# Mutating a minibinder against a Lachnospiraceae antitoxin

The surface covered by the binder was a patch of helices and loops where lysines and arginines lay among nonpolar side chains. It belonged to a ribbon-helix-helix domain protein from Lachnospiraceae, the antitoxin component of a toxin-antitoxin system.

Target sequence: MERIQLYPPENLKNVIQKDAEVKGLSISQLTVDILMQHYGLAVPTENKKALPEIIDEVIEEVKVFIKENPAGTTFDLLTASETFKNIHMVSDGKPSTNRATVGKVFVSKLGKNEFKNVAIVRTQSGAAKKSVNRATLYEIL

Starting minibinder, 63 residues: DEEEEEEEILKLLMSQFGSEEEAKAFLKYMKEQAGDELFEFMTLGELIVEIKWFIKQWRKAQQ

The structures, and the effect of every mutation, were computed rather than measured. Each mutant was made from, and compared with, the current lead, meaning the best design up to that point. All mutations were in the binder.

## G45F and W53S

G45F and W53S, placed in the starting design, seemed highly unfavorable to predicted binding. In binder helix 4, Gly45 had grazed target Met89, and Trp53 had rested on target Lys94 and Pro95. The mutant could not be placed reliably. Phenylalanine may have crowded a tight space, or serine may have given up too much packing surface.

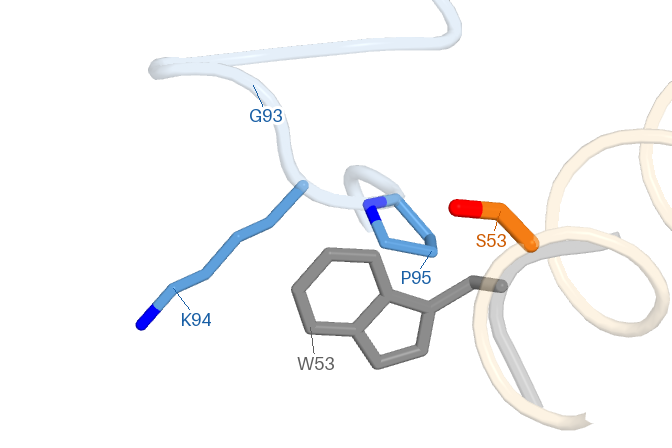
W53S, overlaid on the earlier pose near target Gly93, Lys94 and Pro95, with the old side chain gray, the new one orange and target residues blue. Dashes in these pictures mark polar contacts in a single prediction; the description keeps to bonds found in a majority of the models.

## E46D and E50A

Assessed against the target, E46D with E50A gave a gain in predicted affinity. In binder helix 4, Glu46 had touched target Met89 and Arg99 and hydrogen-bonded to the backbone of target Ala100. Asp46 formed a salt bridge with that arginine, suggesting that the shorter acid positioned its charge better. Ala50 kept the contact that glutamate had made with target Pro95. Neither mutation could be credited alone, and both entered the current lead.

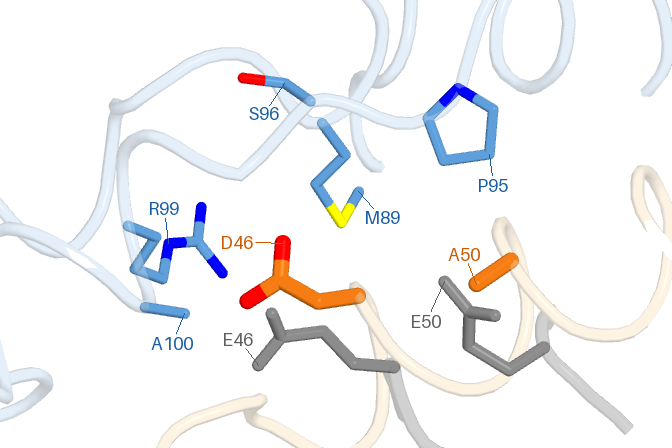
E46D and E50A beside target Met89, Pro95, Arg99 and Ala100.

## D1T and A50V

D1T with A50V was predicted to make a much worse binder, with no dependable placement. The binder's terminal Asp1 had only brushed target Ser125 and Ala127, whereas its Ala50 had lain against target Pro95. Valine branches close to the backbone and may have suited that helical position poorly.

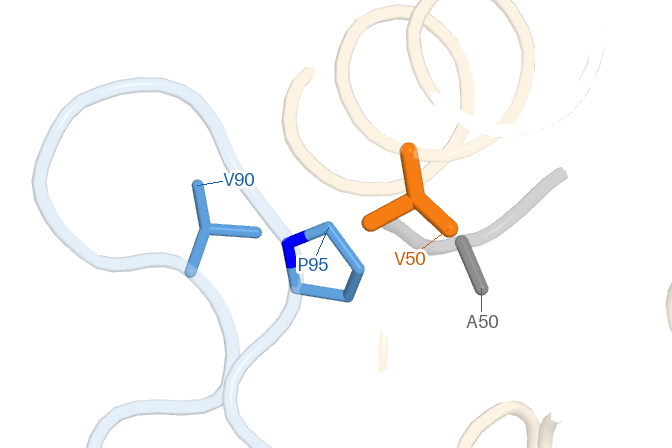
A50V beside target Val90 and Pro95.

## F41V and A50Q

The mutant carrying F41V and A50Q was expected to bind far less avidly than the current lead. Phe41, in binder helix 3, had spanned target Ala100, Gly103, Lys104 and Val107, but valine reached only Ala100. Binder Gln50 still touched target Pro95, making the lost ring the likelier cause.

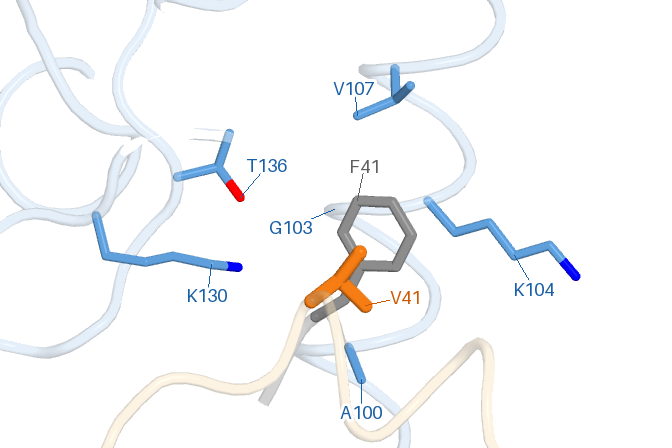
F41V facing target Ala100, Gly103, Lys104 and Val107.

## M42D and W53L

M42D with W53L sharply weakened predicted affinity and left the binding mode uncertain. Met42, in the loop between binder helices 3 and 4, had made a backbone hydrogen bond to target Arg134. Binder Trp53 had covered target Lys94 and Pro95 and hydrogen-bonded to the backbone of Gly93, a bond that a leucine side chain cannot make.

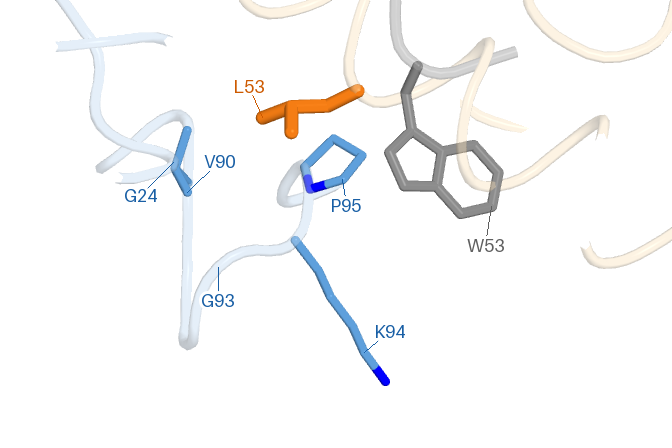
W53L near target Gly93, Lys94 and Pro95.

## E5W and A50V

In the current lead, E5W and A50V appeared very unfavorable to modelled binding, and no clear complex emerged. Tryptophan removed the charge through which Glu5, in binder helix 1, had paired with target Arg134. This second loss with valine next to target Pro95 added to the suspicion of A50V without isolating it.

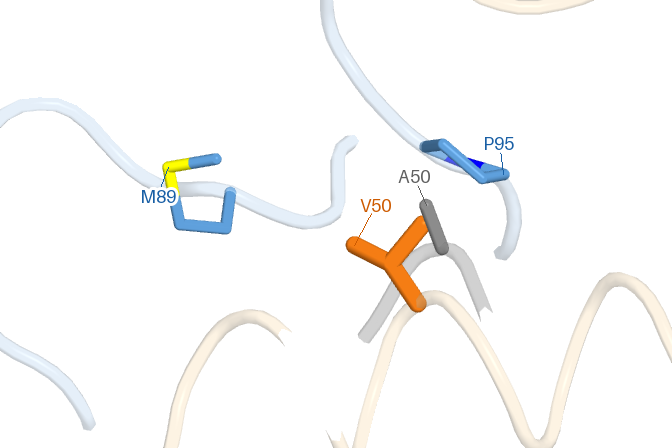
A50V near target Met89 and Pro95.

## T43W and W53I

T43W with W53I showed a large loss in computed affinity. Binder loop residue Thr43 had nestled against target Leu78 and Arg99, hydrogen-bonding to the latter. Tryptophan may have been too bulky there, while isoleucine offered target Lys94 and Pro95 no ring, but no reliable structure was available to check either idea.

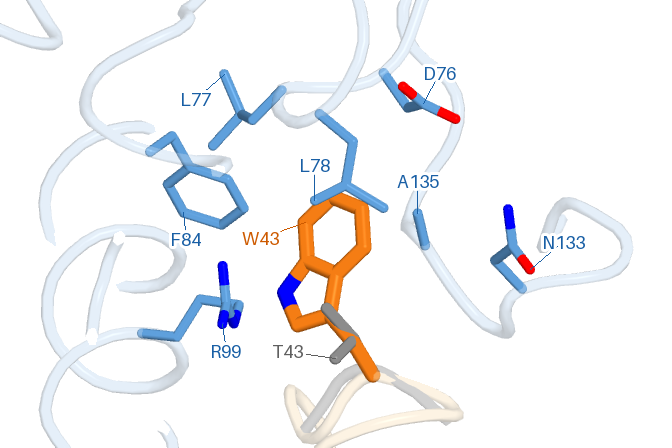
T43W among target Leu78, Phe84, Arg99 and Ala135.

## F39L and D46P

F39L with D46P probably made a far poorer binder, according to the prediction, and its position was unresolved. Phe39, in binder helix 3, had bonded to target Arg134 through its backbone, as leucine could in principle. Proline, however, removed the acid paired with target Arg99 and may have distorted binder helix 4.

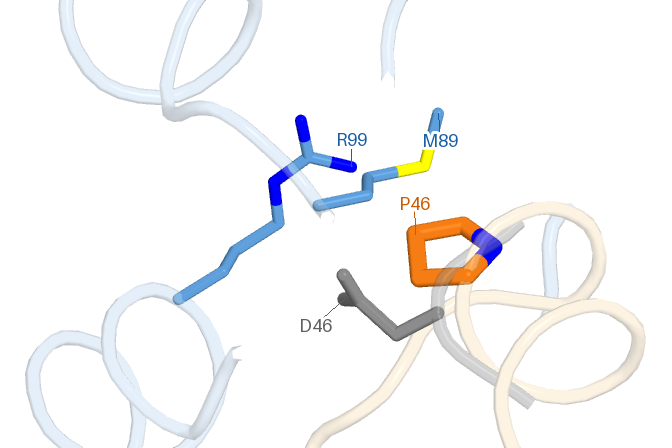
D46P, overlaid on the earlier pose, beside target Met89 and Arg99.

## F41Q and T43H

With F41Q and T43H, the mutant was predicted to bind much less tightly than the current lead. Binder Gln41 retained most of the ring's neighbors but lost target Val107. Binder His43 added contacts with target Phe84 and Ala135 but lost the hydrogen bond to Arg99. The added packing apparently could not offset that loss, the polar replacement of the ring, or both.

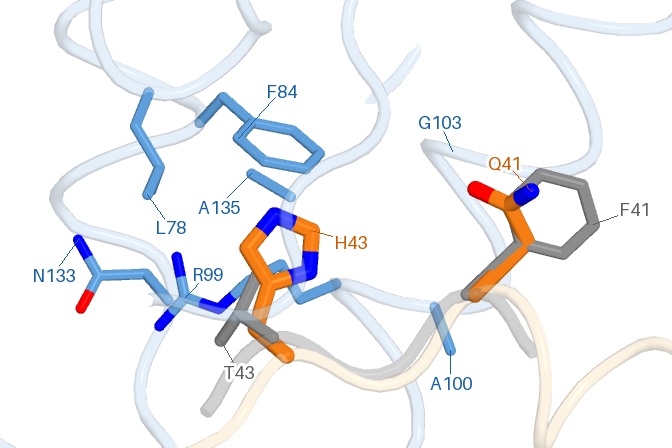
T43H and F41Q among target Leu78, Phe84, Arg99, Ala100 and Gly103.

## M42K and V49I

M42K with V49I greatly reduced modelled affinity, leaving no trustworthy arrangement. Val49, in binder helix 4, had touched target Met89 and Pro95, and isoleucine was a conservative replacement. Lysine, like aspartate earlier, put a charge at binder position 42, perhaps unsettling the loop whose backbone bonded to target Arg134.

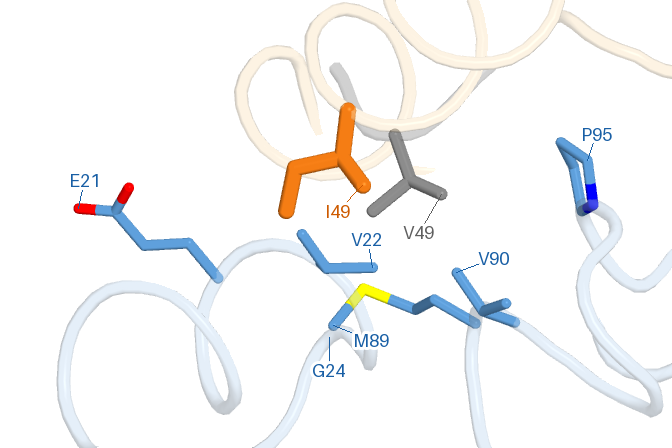
V49I near target Met89, Val90 and Pro95.

## L38M and K52E

L38M and K52E together seemed inconsequential for predicted binding and were not kept. In binder helix 3, Leu38 had contacted target Thr97 and Ala100, while methionine reached Ala100, Thr101 and Lys104. Reversing the charge of Lys52, in binder helix 4, removed a salt bridge with target Glu21. The effects may have been small or may have cancelled.

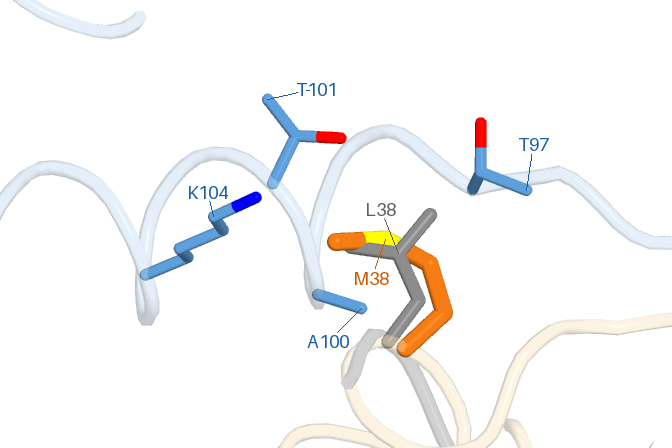
L38M beside target Thr97, Ala100, Thr101 and Lys104.

## E40D and F41G

Set against the target, E40D with F41G showed a steep fall in predicted affinity and no settled placement. Glu40, in binder helix 3, had held target Lys130 by a backbone hydrogen bond and a salt bridge. Glycine removed the neighboring ring from the target helix altogether, and may also have loosened the binder's own helix.

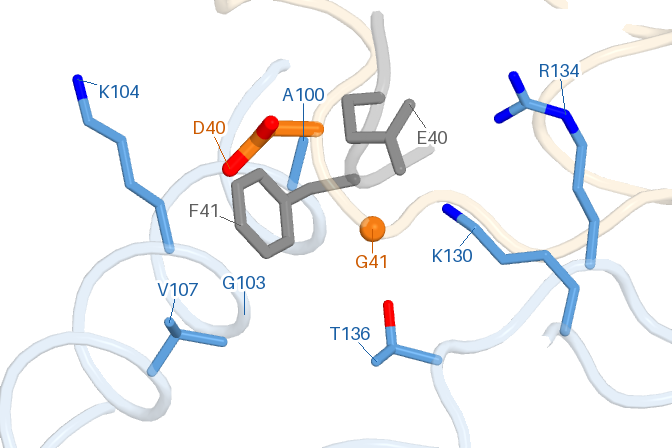
E40D and F41G, overlaid on the earlier pose, near target Ala100, Gly103, Val107 and Lys130.

## Q33E and E40D

Q33E with E40D was predicted to make a better binder, which became the current lead. Position 33, in binder helix 2, had no persistent target contact before or after. Binder Asp40 kept the backbone bond to target Lys130 but lost the salt bridge, while binder Glu2 and Glu5 gained packing against target Ala127 and Arg134, respectively. The contacts did not clearly explain the gain, but the tolerance of aspartate implicated F41G in the preceding loss.

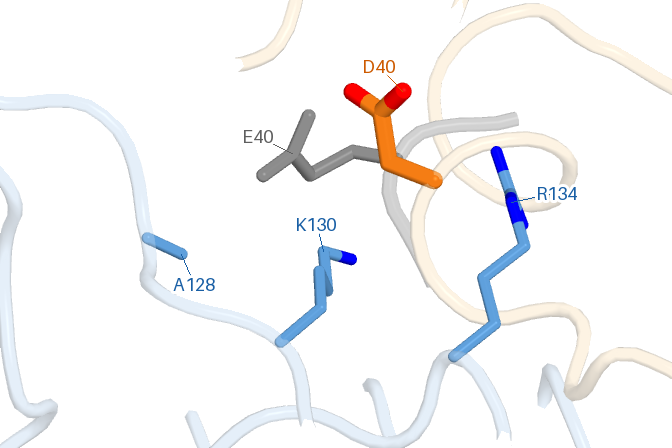
E40D near target Ala128, Lys130 and Arg134.

## V49I and W53Y

The mutant with V49I and W53Y was expected to bind about as well as the current lead, which stayed unchanged. Binder Ile49 added target Val90 to its contacts with Met89 and Pro95. Binder Tyr53 still lay on target Lys94 and Pro95, suggesting that another aromatic ring could serve. With isoleucine tolerated here, M42K became the likelier cause of its earlier failure.

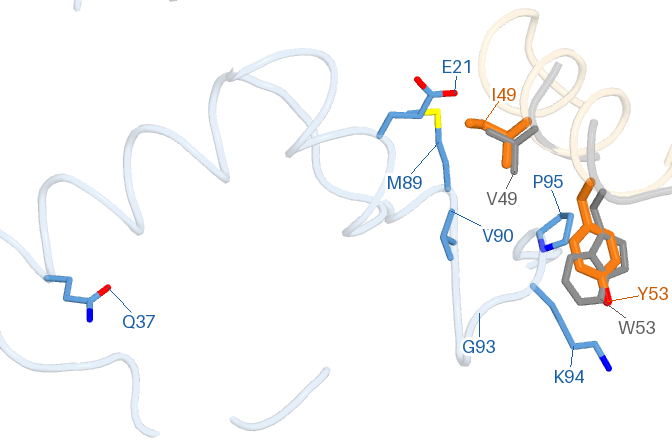
V49I and W53Y beside target Met89, Val90, Lys94 and Pro95.

## A34V and V49I

A34V with V49I improved predicted affinity, and both were carried forward. In binder helix 2, Val34 just reached target Thr97, where alanine had made no lasting contact. Binder Ile49 added target Gln37 to Met89 and Pro95. Elsewhere, binder Ile48 gained target Lys23, binder Leu38 shifted from target Thr97 to Thr101, and binder Thr43 left target Leu78. Since V49I had brought no gain alongside W53Y, the benefit may have depended on Val34 or on the combination.

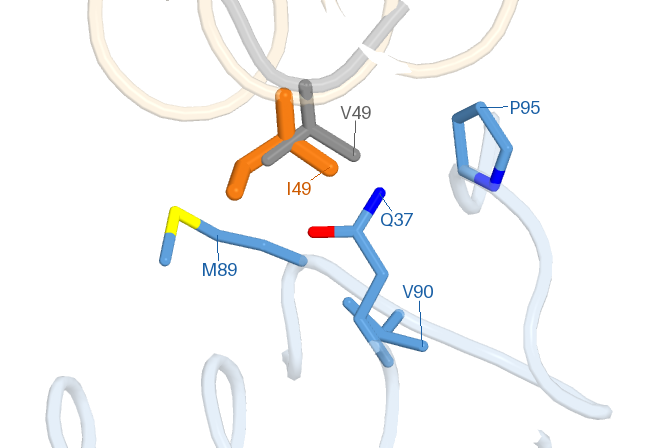
V49I among target Gln37, Met89, Val90 and Pro95.

## G45A and W53Y

Added to the current lead, G45A and W53Y appeared to matter little for computed binding and were not retained. Binder Gly45 had skimmed target Lys23 and Met89, whereas alanine packed against Met89, so there seemed to be room for a methyl group. Tyrosine again preserved the contacts with target Lys94 and Pro95.

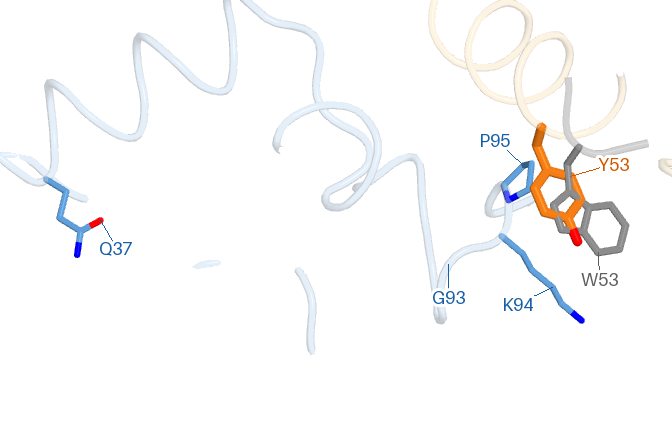
W53Y near target Gly93, Lys94 and Pro95.

## E5Y and D46W

E5Y with D46W brought a large drop in modelled affinity and no credible complex. Binder Glu5 and Asp46 had formed salt bridges with target Arg134 and Arg99, respectively. Uncharged rings could replace neither bridge, which plausibly contributed to the loss.

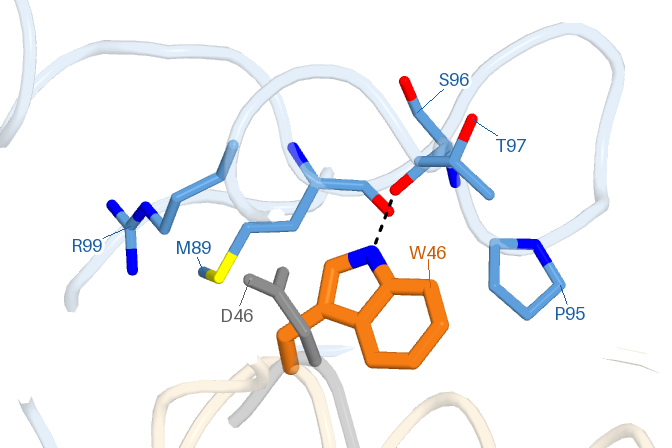
D46W beside target Met89, Pro95 and Arg99.

## M42V and G45Y

M42V with G45Y was computed to be a much weaker binder, with no well-defined position. Valine may have altered the loop bonded to target Arg134. Tyrosine, like phenylalanine before it, may have overfilled the space by target Lys23 and Met89, where alanine had fitted.

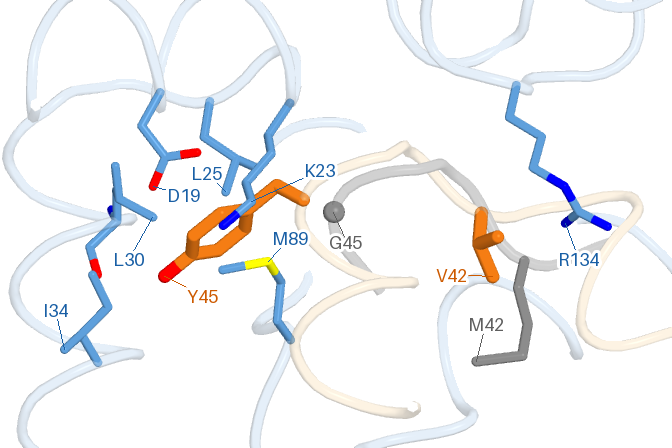
M42V and G45Y, overlaid on the earlier pose, near target Lys23, Met89 and Arg134.

## L38G and D40L

The mutant bearing L38G and D40L was predicted to bind far less avidly than the current lead. Binder Leu38 had pressed against target Ala100, Thr101 and Lys104, whereas glycine scarcely reached Ala100 and Lys104. Binder Leu40 kept the backbone bond to target Lys130. Despite some new contacts elsewhere, binder Glu37 lost its salt bridge to target Lys104 and binder Phe39 its bond to target Arg134, suggesting that helix 3 sat less securely.

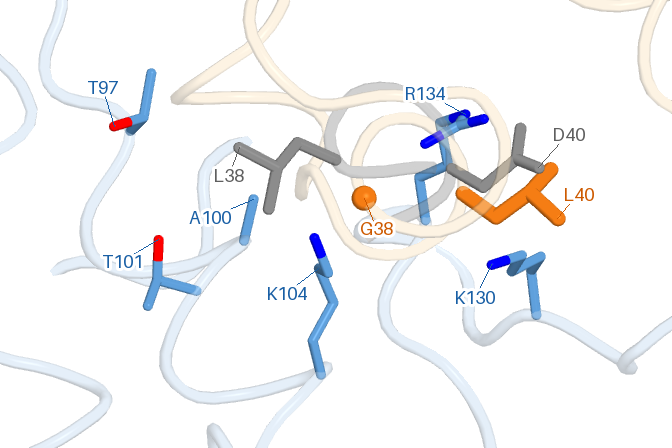
L38G and D40L near target Ala100, Thr101, Lys104 and Lys130.

## The design with Q33E, A34V, E40D, E46D, V49I and E50A

The best design carried these six mutations. It was predicted to bind far better than the starting design, and its interface was modelled with confidence.

Final sequence: DEEEEEEEILKLLMSQFGSEEEAKAFLKYMKEEVGDELFDFMTLGDLIIAIKWFIKQWRKAQQ

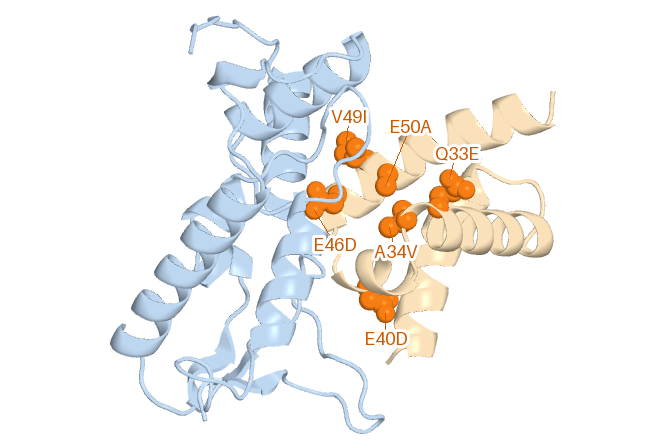
The final complex, with the target pale blue, the binder pale orange and side chains that differ from the start as orange spheres.

## What the predictions favored

Binder helix 3, helix 4 and the loop between them carried most of the interface. In helix 3, the predictions favored phenylalanine at 41 and leucine or methionine at 38, covering the target helix around Ala100. In helix 4, they favored glycine or alanine at 45, aspartate at 46 facing target Arg99, and a nonpolar group around target Pro95: isoleucine or valine at 49, alanine at 50, and tryptophan or tyrosine at 53. Binder Glu5 and Glu37 paired with target Arg134 and Lys104, while the backbone of binder residues 39, 40, 42 and 44 bonded to the target loop from Lys130 to Arg134.

Because mutations came in pairs, the cautions for single binder positions remained inferences. The predictions argued against glycine at 38, loss of the ring at 41, charge or valine at 42, large rings at 43 or 45, loss of the acid at 5 or 46, valine at 50, and nonaromatic side chains at 53.